# Mutating a minibinder against a four-helix bundle protein

An arginine projects from a helix of the target, a four-helix bundle protein from a Gemmatimonadaceae bacterium. Its charged tip can pair with acids, while its long stem offers a surface for aromatic rings. The starting design, a 66-residue minibinder, uses both.

Target sequence: MHHYQQLDIWRRGLTLSAELHRHARSVRPAWSDRSLLDQITRAATSVPANVAEGALRGTNREFARFLSIAMASAAELHSLLILAGECGLLEVEQAERWCDEAVALRRMAAGLRARANGDRQWRNKQ

Starting binder sequence: SSEIEALVAQAEDLVETGDFDEETVPDFYIDIARVEKSGEYSKEEKKIIDALWEIAFSLDDIVQAQ

A model of the two together, with the target as the first chain:
Amino acid sequence: MHHYQQLDIWRRGLTLSAELHRHARSVRPAWSDRSLLDQITRAATSVPANVAEGALRGTNREFARFLSIAMASAAELHSLLILAGECGLLEVEQAERWCDEAVALRRMAAGLRARANGDRQWRNKQ
Amino acid sequence: SSEIEALVAQAEDLVETGDFDEETVPDFYIDIARVEKSGEYSKEEKKIIDALWEIAFSLDDIVQAQ
Repeated sequence: MHHYQQLDIWRRGLTLSAELHRHARSVRPAWSDRSLLDQITRAATSVPANVAEGALRGTNREFARFLSIAMASAAELHSLLILAGECGLLEVEQAERWCDEAVALRRMAAGLRARANGDRQWRNKQ
Repeated sequence: SSEIEALVAQAEDLVETGDFDEETVPDFYIDIARVEKSGEYSKEEKKIIDALWEIAFSLDDIVQAQ
């Protein structure tokens, strides 16, 4: 198992991505709403993908750079989920749960980036 | 809680003095993350924690923009 698979941000990002992909496959939205679901699933997938890529680059500076990308993707996901809830495309309570998770992913990425930028030992404890 | 009050004071100091940088801003949101993880909070306390994160991200944007 690669070490990045032990990171909570990767595991939770993967779980959220899988949930959103399964949801997108399970619904039959109006044609115009399919584009929004596609943007949601792409933004969600980008979070764990960038965590993994940053971790494999081999330097803390590169890891921090990819965590910044993951942060932006989590913020985009949050915005898209709010929109999908406002449009009635998603059930209100489910949209709220997914929004909370997107916010958590952004915060986790910020914390991990800070440790990668300033810390020499965080990897040994994560 | 007293830890949330300490974070609010820290945020006020960073904003009021304008004396923050690429070390003090991450220290701030690492502290927010630690406090958020360590307890269960009322709806009012969660709103304060959310506001602290928004301040932290705003300060981070300033630091990143140089």

That arginine, the target's Arg107, meets the binder's Glu36, Asp50, Trp53 and Phe57. Nothing here is measured experimentally: all structures and binding effects are computational predictions. Each variant mutates the best binder so far, the incumbent, and is compared with it.

## F57D

Phe57, on binder helix 3, rests against the target's Met71, Arg106, Arg107 and Ala110. With aspartate there, predicted affinity falls. No reliable pose emerges; a short acid probably cannot replace the ring's nonpolar packing, even among arginines.

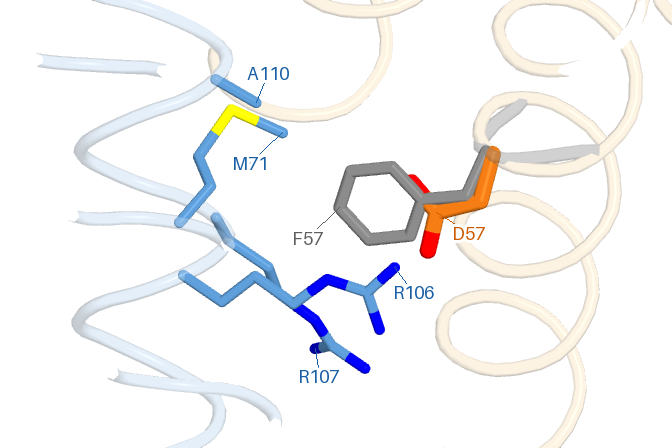
F57D overlaid on the earlier pose near Met71, Arg106, Arg107 and Ala110, with the old side chain gray, the new one orange and target residues blue. Throughout, dashed lines are the polar contacts of just the one model drawn; the discussion ignores those that don't recur across predictions.

## P26I

Pro26, on binder helix 2, touches the target's Ala114. Isoleucine is expected to reduce affinity. The binder's placement becomes uncertain, perhaps because a branched, nonpolar side chain fits this spot poorly.

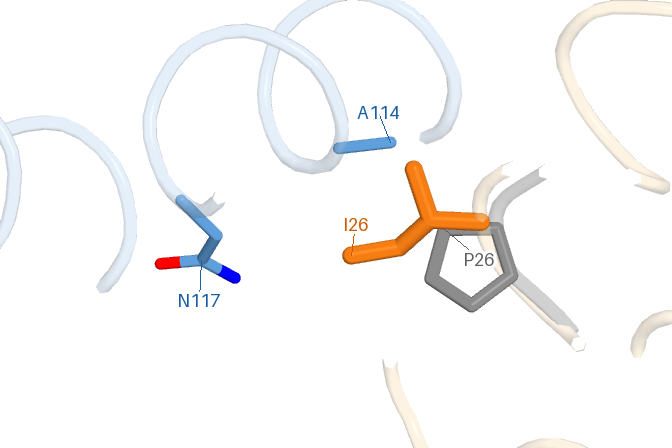
P26I overlaid on the earlier pose beside target Ala114 and Asn117.

## Y29F/I48T

Tyr29, on helix 2, lies against the target's Ala110, Gly111 and Ala114 and hydrogen-bonds to its Arg113; Ile48, on helix 3, makes no lasting contact. Predicted affinity rises sharply, and this variant becomes the incumbent.

Phe29 keeps only Ala110, Thr48 stays off the interface, and the binder's Ile30 gains the target's Arg115. Losing the hydroxyl may let helix 2 settle differently, but neither mutation can be credited alone.

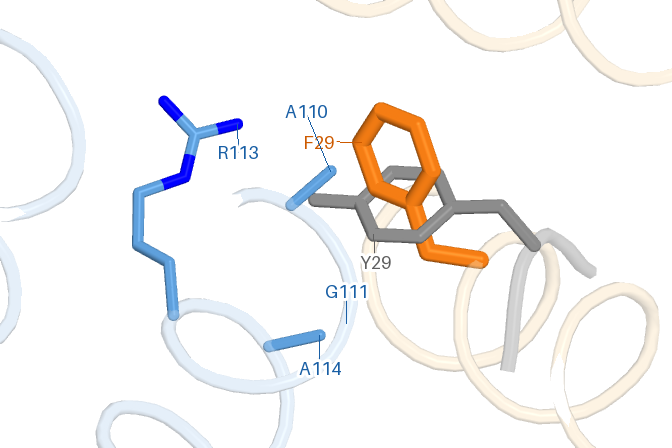
Y29F with target Ala110, Gly111, Arg113 and Ala114.

## F57L/Q64F

Phe57 covers the target patch around Met71, while Gln64, also on helix 3, grazes the target's Arg113. The pair is predicted to destabilize the complex greatly, leaving no dependable pose. Leucine may lack the ring's broad face, though Phe64 could also be responsible.

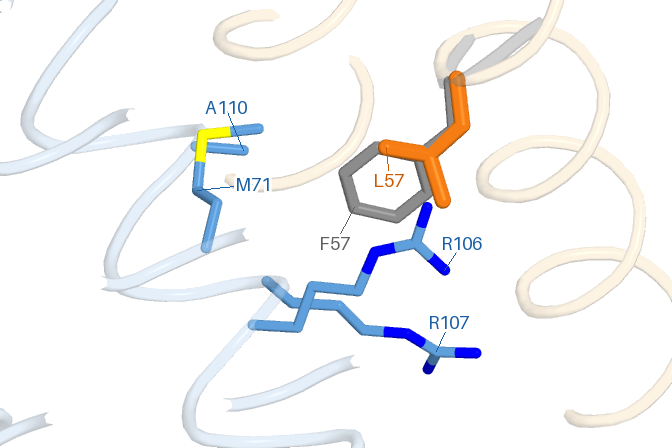
F57L overlaid on the earlier pose among target Met71, Arg106, Arg107 and Ala110.

## E23Q/D50Y

Glu23, on helix 2, brushes the target's Gln121, and Asp50, on helix 3, forms a salt bridge with its Arg107. Predicted affinity falls steeply. The model finds no convincing arrangement, and the lost bridge is the likelier cause, although both mutations remove a negative charge.

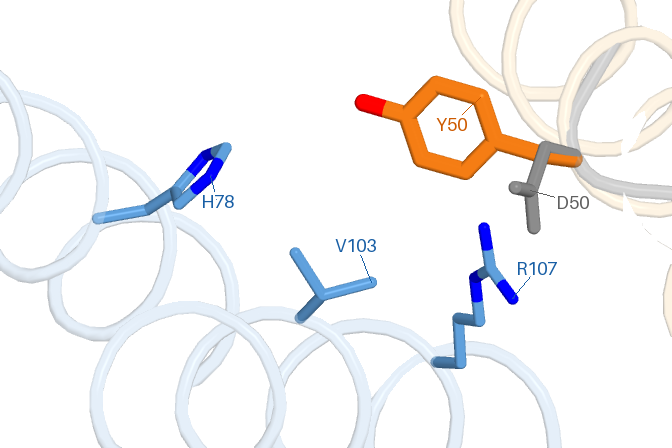
D50Y overlaid on the earlier pose near target His78, Val103 and Arg107.

## D50Y

Here only Asp50, the partner of the target's Arg107, changes. This too is expected to reduce affinity greatly, with the pose unresolved. Tyrosine therefore does harm without E23Q, presumably because a bulky neutral ring cannot replace the charge pair.

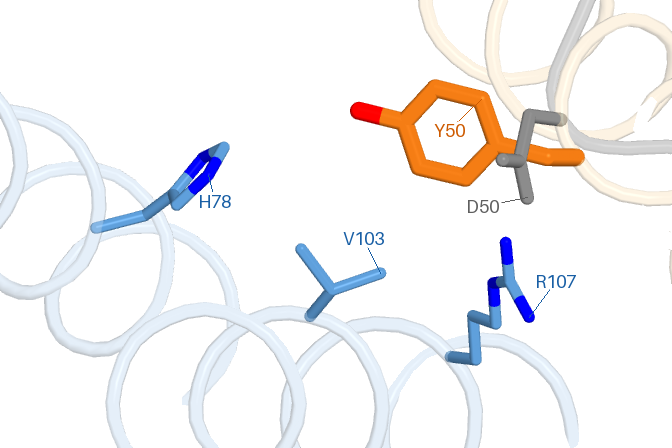
D50Y with target His78, Val103 and Arg107.

## I30Y

Ile30, on helix 2, nestles against the target's Ala114 and Arg115. With tyrosine, predicted affinity falls a long way. No trustworthy pose remains, suggesting that the ring is too large where the helices approach closely.

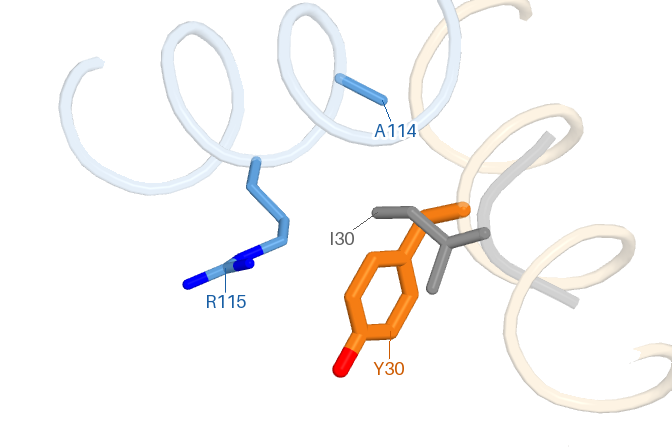
I30Y beside target Ala114 and Arg115.

## R34E

Arg34, further along helix 2, has no persistent target partner. Reversing its charge is expected to enhance affinity, and the mutation joins the incumbent. Glu34 forms a salt bridge with the target's Arg115, plausibly turning repulsion into attraction. A position without contacts can still be within reach of a useful one.

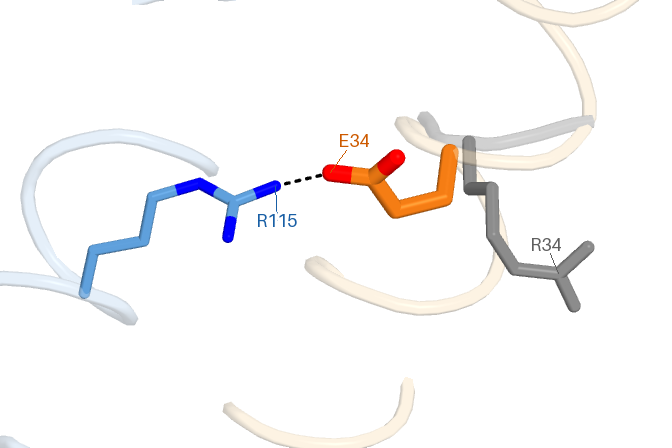
R34E with target Arg115.

## E22L/I30P

On helix 2, Glu22 makes no regular contact, whereas Ile30 leans on the target's Ala114 and Arg115. These mutations are predicted to destabilize the complex severely. The binder has no clear placement. Proline lacks a backbone amide hydrogen and may distort the helix, but Leu22's share is unknown.

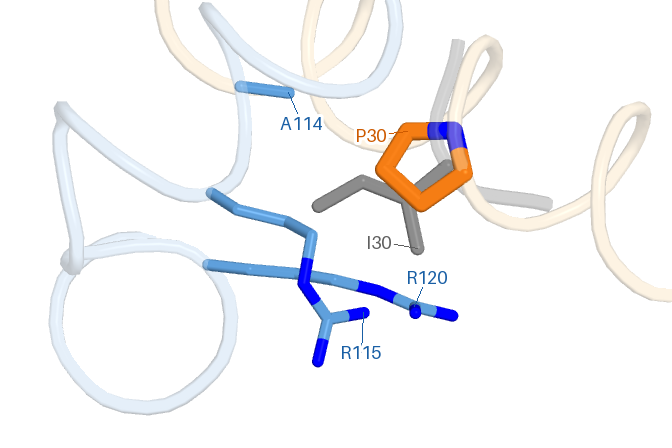
I30P near target Ala114, Arg115 and Arg120.

## F57Y/D60G

Phe57 sits on the target's Met71 patch, and Asp60, a turn along helix 3, pairs with its Arg113. Predicted affinity falls heavily, and the pose is uncertain. Tyrosine may bury a hydroxyl unfavorably, while glycine removes the acid and tends to loosen helices; either could explain it.

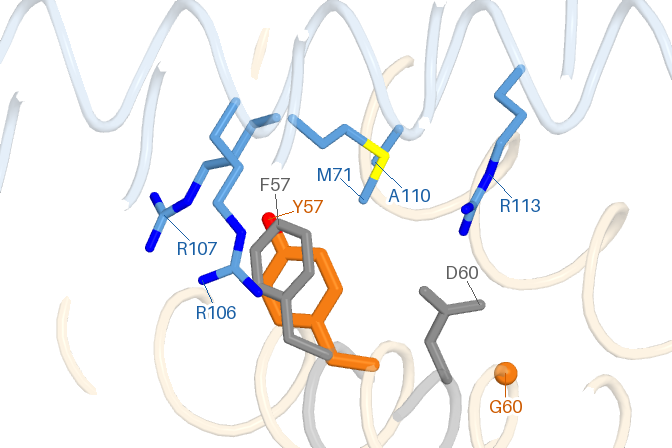
F57Y/D60G with target Met71, Arg106, Arg107, Ala110 and Arg113.

## D27E/D50A

Asp27, on helix 2, has no stable contact; Asp50 bridges to the target's Arg107. The variant is expected to reduce affinity. Glu27 remains unengaged and Ala50 only skims Arg107. The missing salt bridge probably accounts for the loss, with alanine small enough to preserve a recognizable pose.

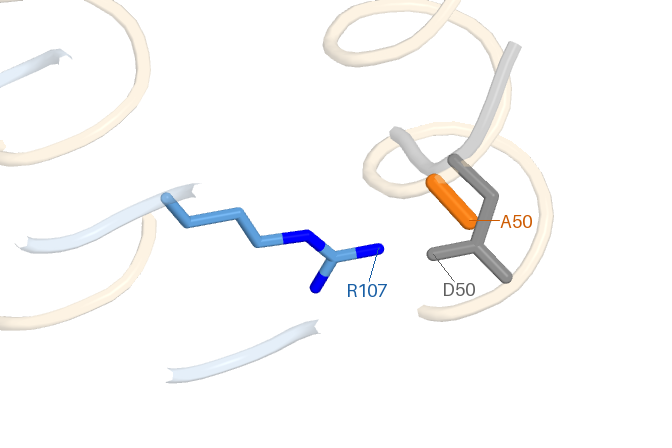
D50A beside target Arg107.

## E34F/E54K

Glu34 pairs with the target's Arg115, while Glu54, on helix 3, lacks a consistent partner. A large fall in predicted affinity follows, without a credible pose. Phenylalanine cannot form the bridge, and lysine adds positive charge near an arginine-rich surface, so both may contribute.

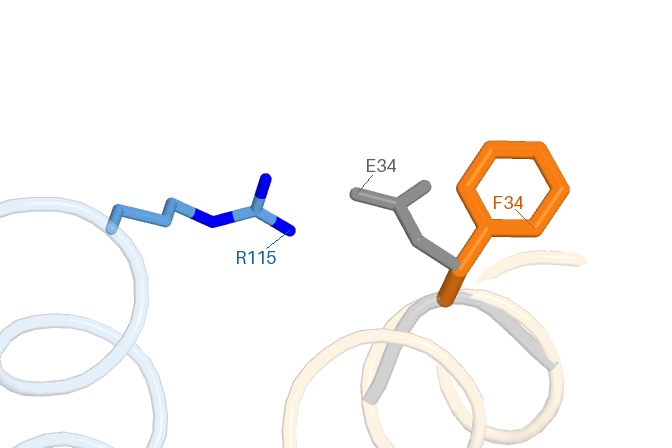
E34F overlaid on the earlier pose beside target Arg115.

## D50R

Asp50, opposite the target's Arg107, now becomes arginine itself. This is predicted to destabilize the complex strongly. No settled arrangement appears, consistent with like charges repelling where a salt bridge stood.

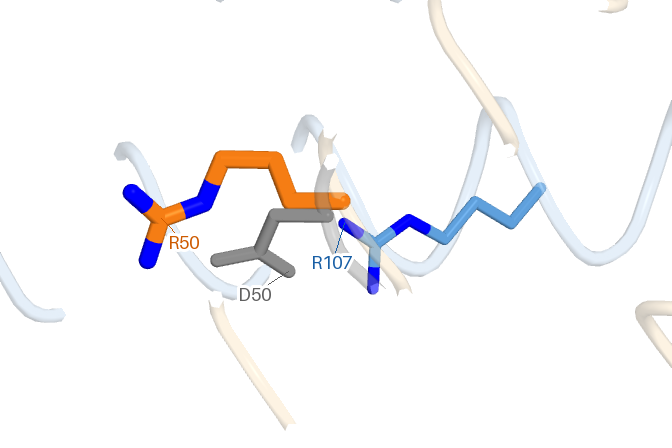
D50R with target Arg107.

## W53M/F57G

Trp53, on helix 3, lies against the target's Arg107, which Phe57 also touches. Replacing both is expected to reduce affinity drastically. The model cannot place the binder securely, probably because a flexible methionine and a glycine offer much less packing surface. Their separate effects are unknown.

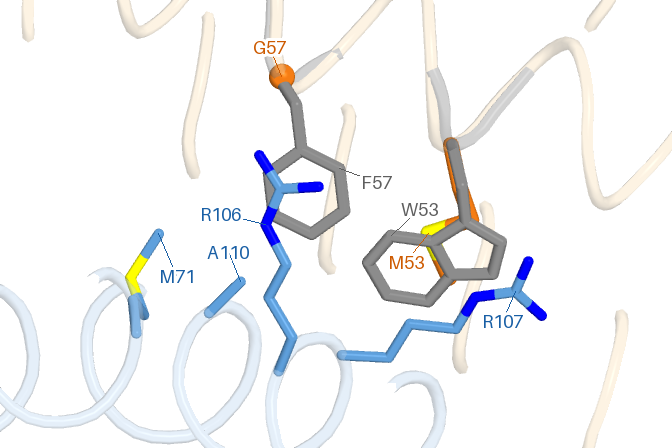
W53M/F57G overlaid on the earlier pose near target Met71, Arg106, Arg107 and Ala110.

## D50E/F57R

Asp50 engages the tip of the target's Arg107, and Phe57 packs between that arginine and the target's Met71, Arg106 and Ala110. Predicted affinity falls markedly, with no well-defined pose. Arg57 would put positive charge among target arginines, so this says little about whether Glu50 alone is tolerated.

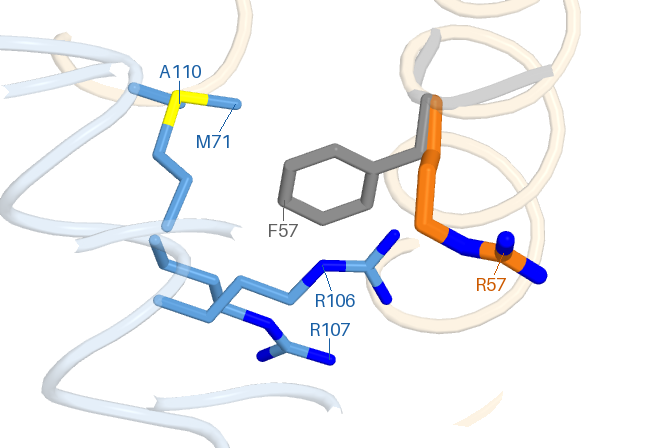
F57R overlaid on the earlier pose among target Met71, Arg106, Arg107 and Ala110.

## E22Q/P26D

Glu22 has no sustained contact, and Pro26 rests on the target's Ala114. Together the mutations are predicted to stabilize the complex substantially, and both enter the incumbent.

Asp26 retains Ala114 and also packs against and hydrogen-bonds to the target's Asn117. Gln22 lightly touches the target's Arg113 and Asn117. The new hydrogen bond, which isoleucine could not offer, is a plausible source of the gain, though this pair alone cannot establish that.

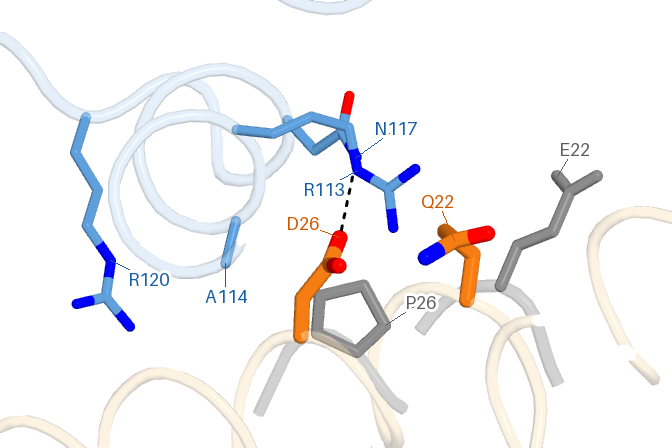
E22Q/P26D with target Arg113, Ala114, Asn117 and Arg120.

## E36Q/W53E

Glu36, on helix 2, forms a salt bridge with the target's Arg107, and Trp53 packs against the same residue. The changes are expected to reduce affinity considerably.

Gln36 hardly reaches Arg107, while Glu53 both packs and pairs with it. The binder's Asp26 and Asp61 gain bridges to the target's Arg113 and Arg106, respectively. However, the binder's Asp50 loses its bridge to Arg107, and its Ile30 and Glu34 lose the target's Arg115. The binder apparently shifts, and the new charge pairs seem not to repay what is lost.

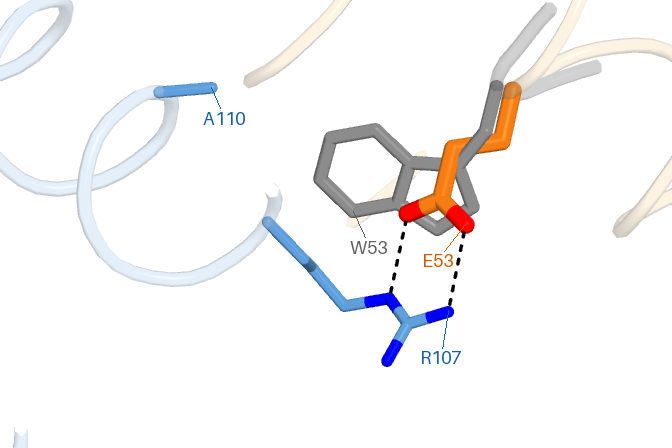
W53E with target Arg107 and Ala110.

## Q22E

Gln22, which grazes the target's Arg113 and Asn117, reverts to glutamate. Predicted affinity is essentially unchanged, so the incumbent keeps Gln22. Glu22 just brushes the target's Asn117 and Arg120. Because this variant retains Asp26, it points to P26D as the source of the earlier gain.

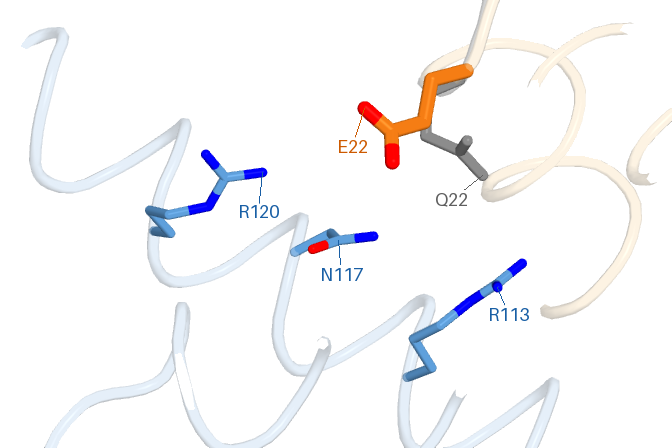
Q22E near target Arg113, Asn117 and Arg120.

## What the target wants from a binder

The best design carries E22Q/P26D/Y29F/R34E/I48T. Its interface is modelled with confidence, and its predicted affinity is far above the starting design's.

Final binder sequence: SSEIEALVAQAEDLVETGDFDQETVDDFFIDIAEVEKSGEYSKEEKKTIDALWEIAFSLDDIVQAQ

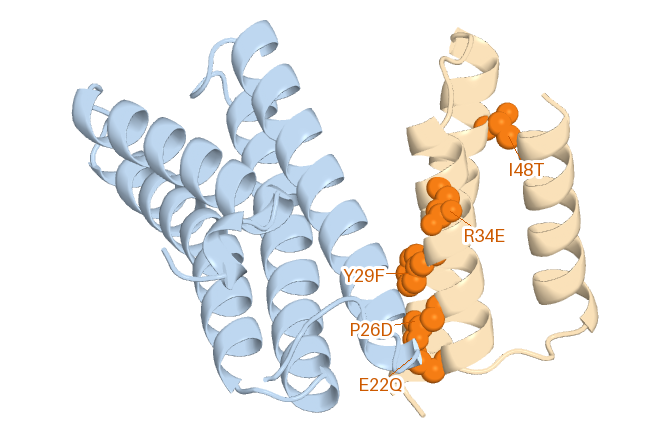
The final complex, with the target pale blue, the binder pale orange and side chains differing from the start as orange spheres.

The predictions favor nonpolar packing flanked by well-placed acids. On binder helix 3, Phe57 covers the target's Met71, Arg106, Arg107 and Ala110, with Trp53 alongside on Arg107. On helix 2, Phe29 meets the target's Ala110, and compact Ile30 fits its Ala114 and Arg115.

Around these, the binder's Asp50 and Glu36 pair with the target's Arg107, Glu34 with Arg115, and Asp60 with Arg113, while Asp26 hydrogen-bonds to Asn117. Single mutations support the choices at binder positions 26, 30, 34, 50 and 57; the evidence for 29, 36, 53 and 60 comes from paired changes. Position 22 accepts glutamine or glutamate.

The predictions discourage removing or reversing the charge at binder position 50, placing arginine at 34, isoleucine at 26 or a large ring at 30, and trading the aromatic packing for acids, however positive the target looks.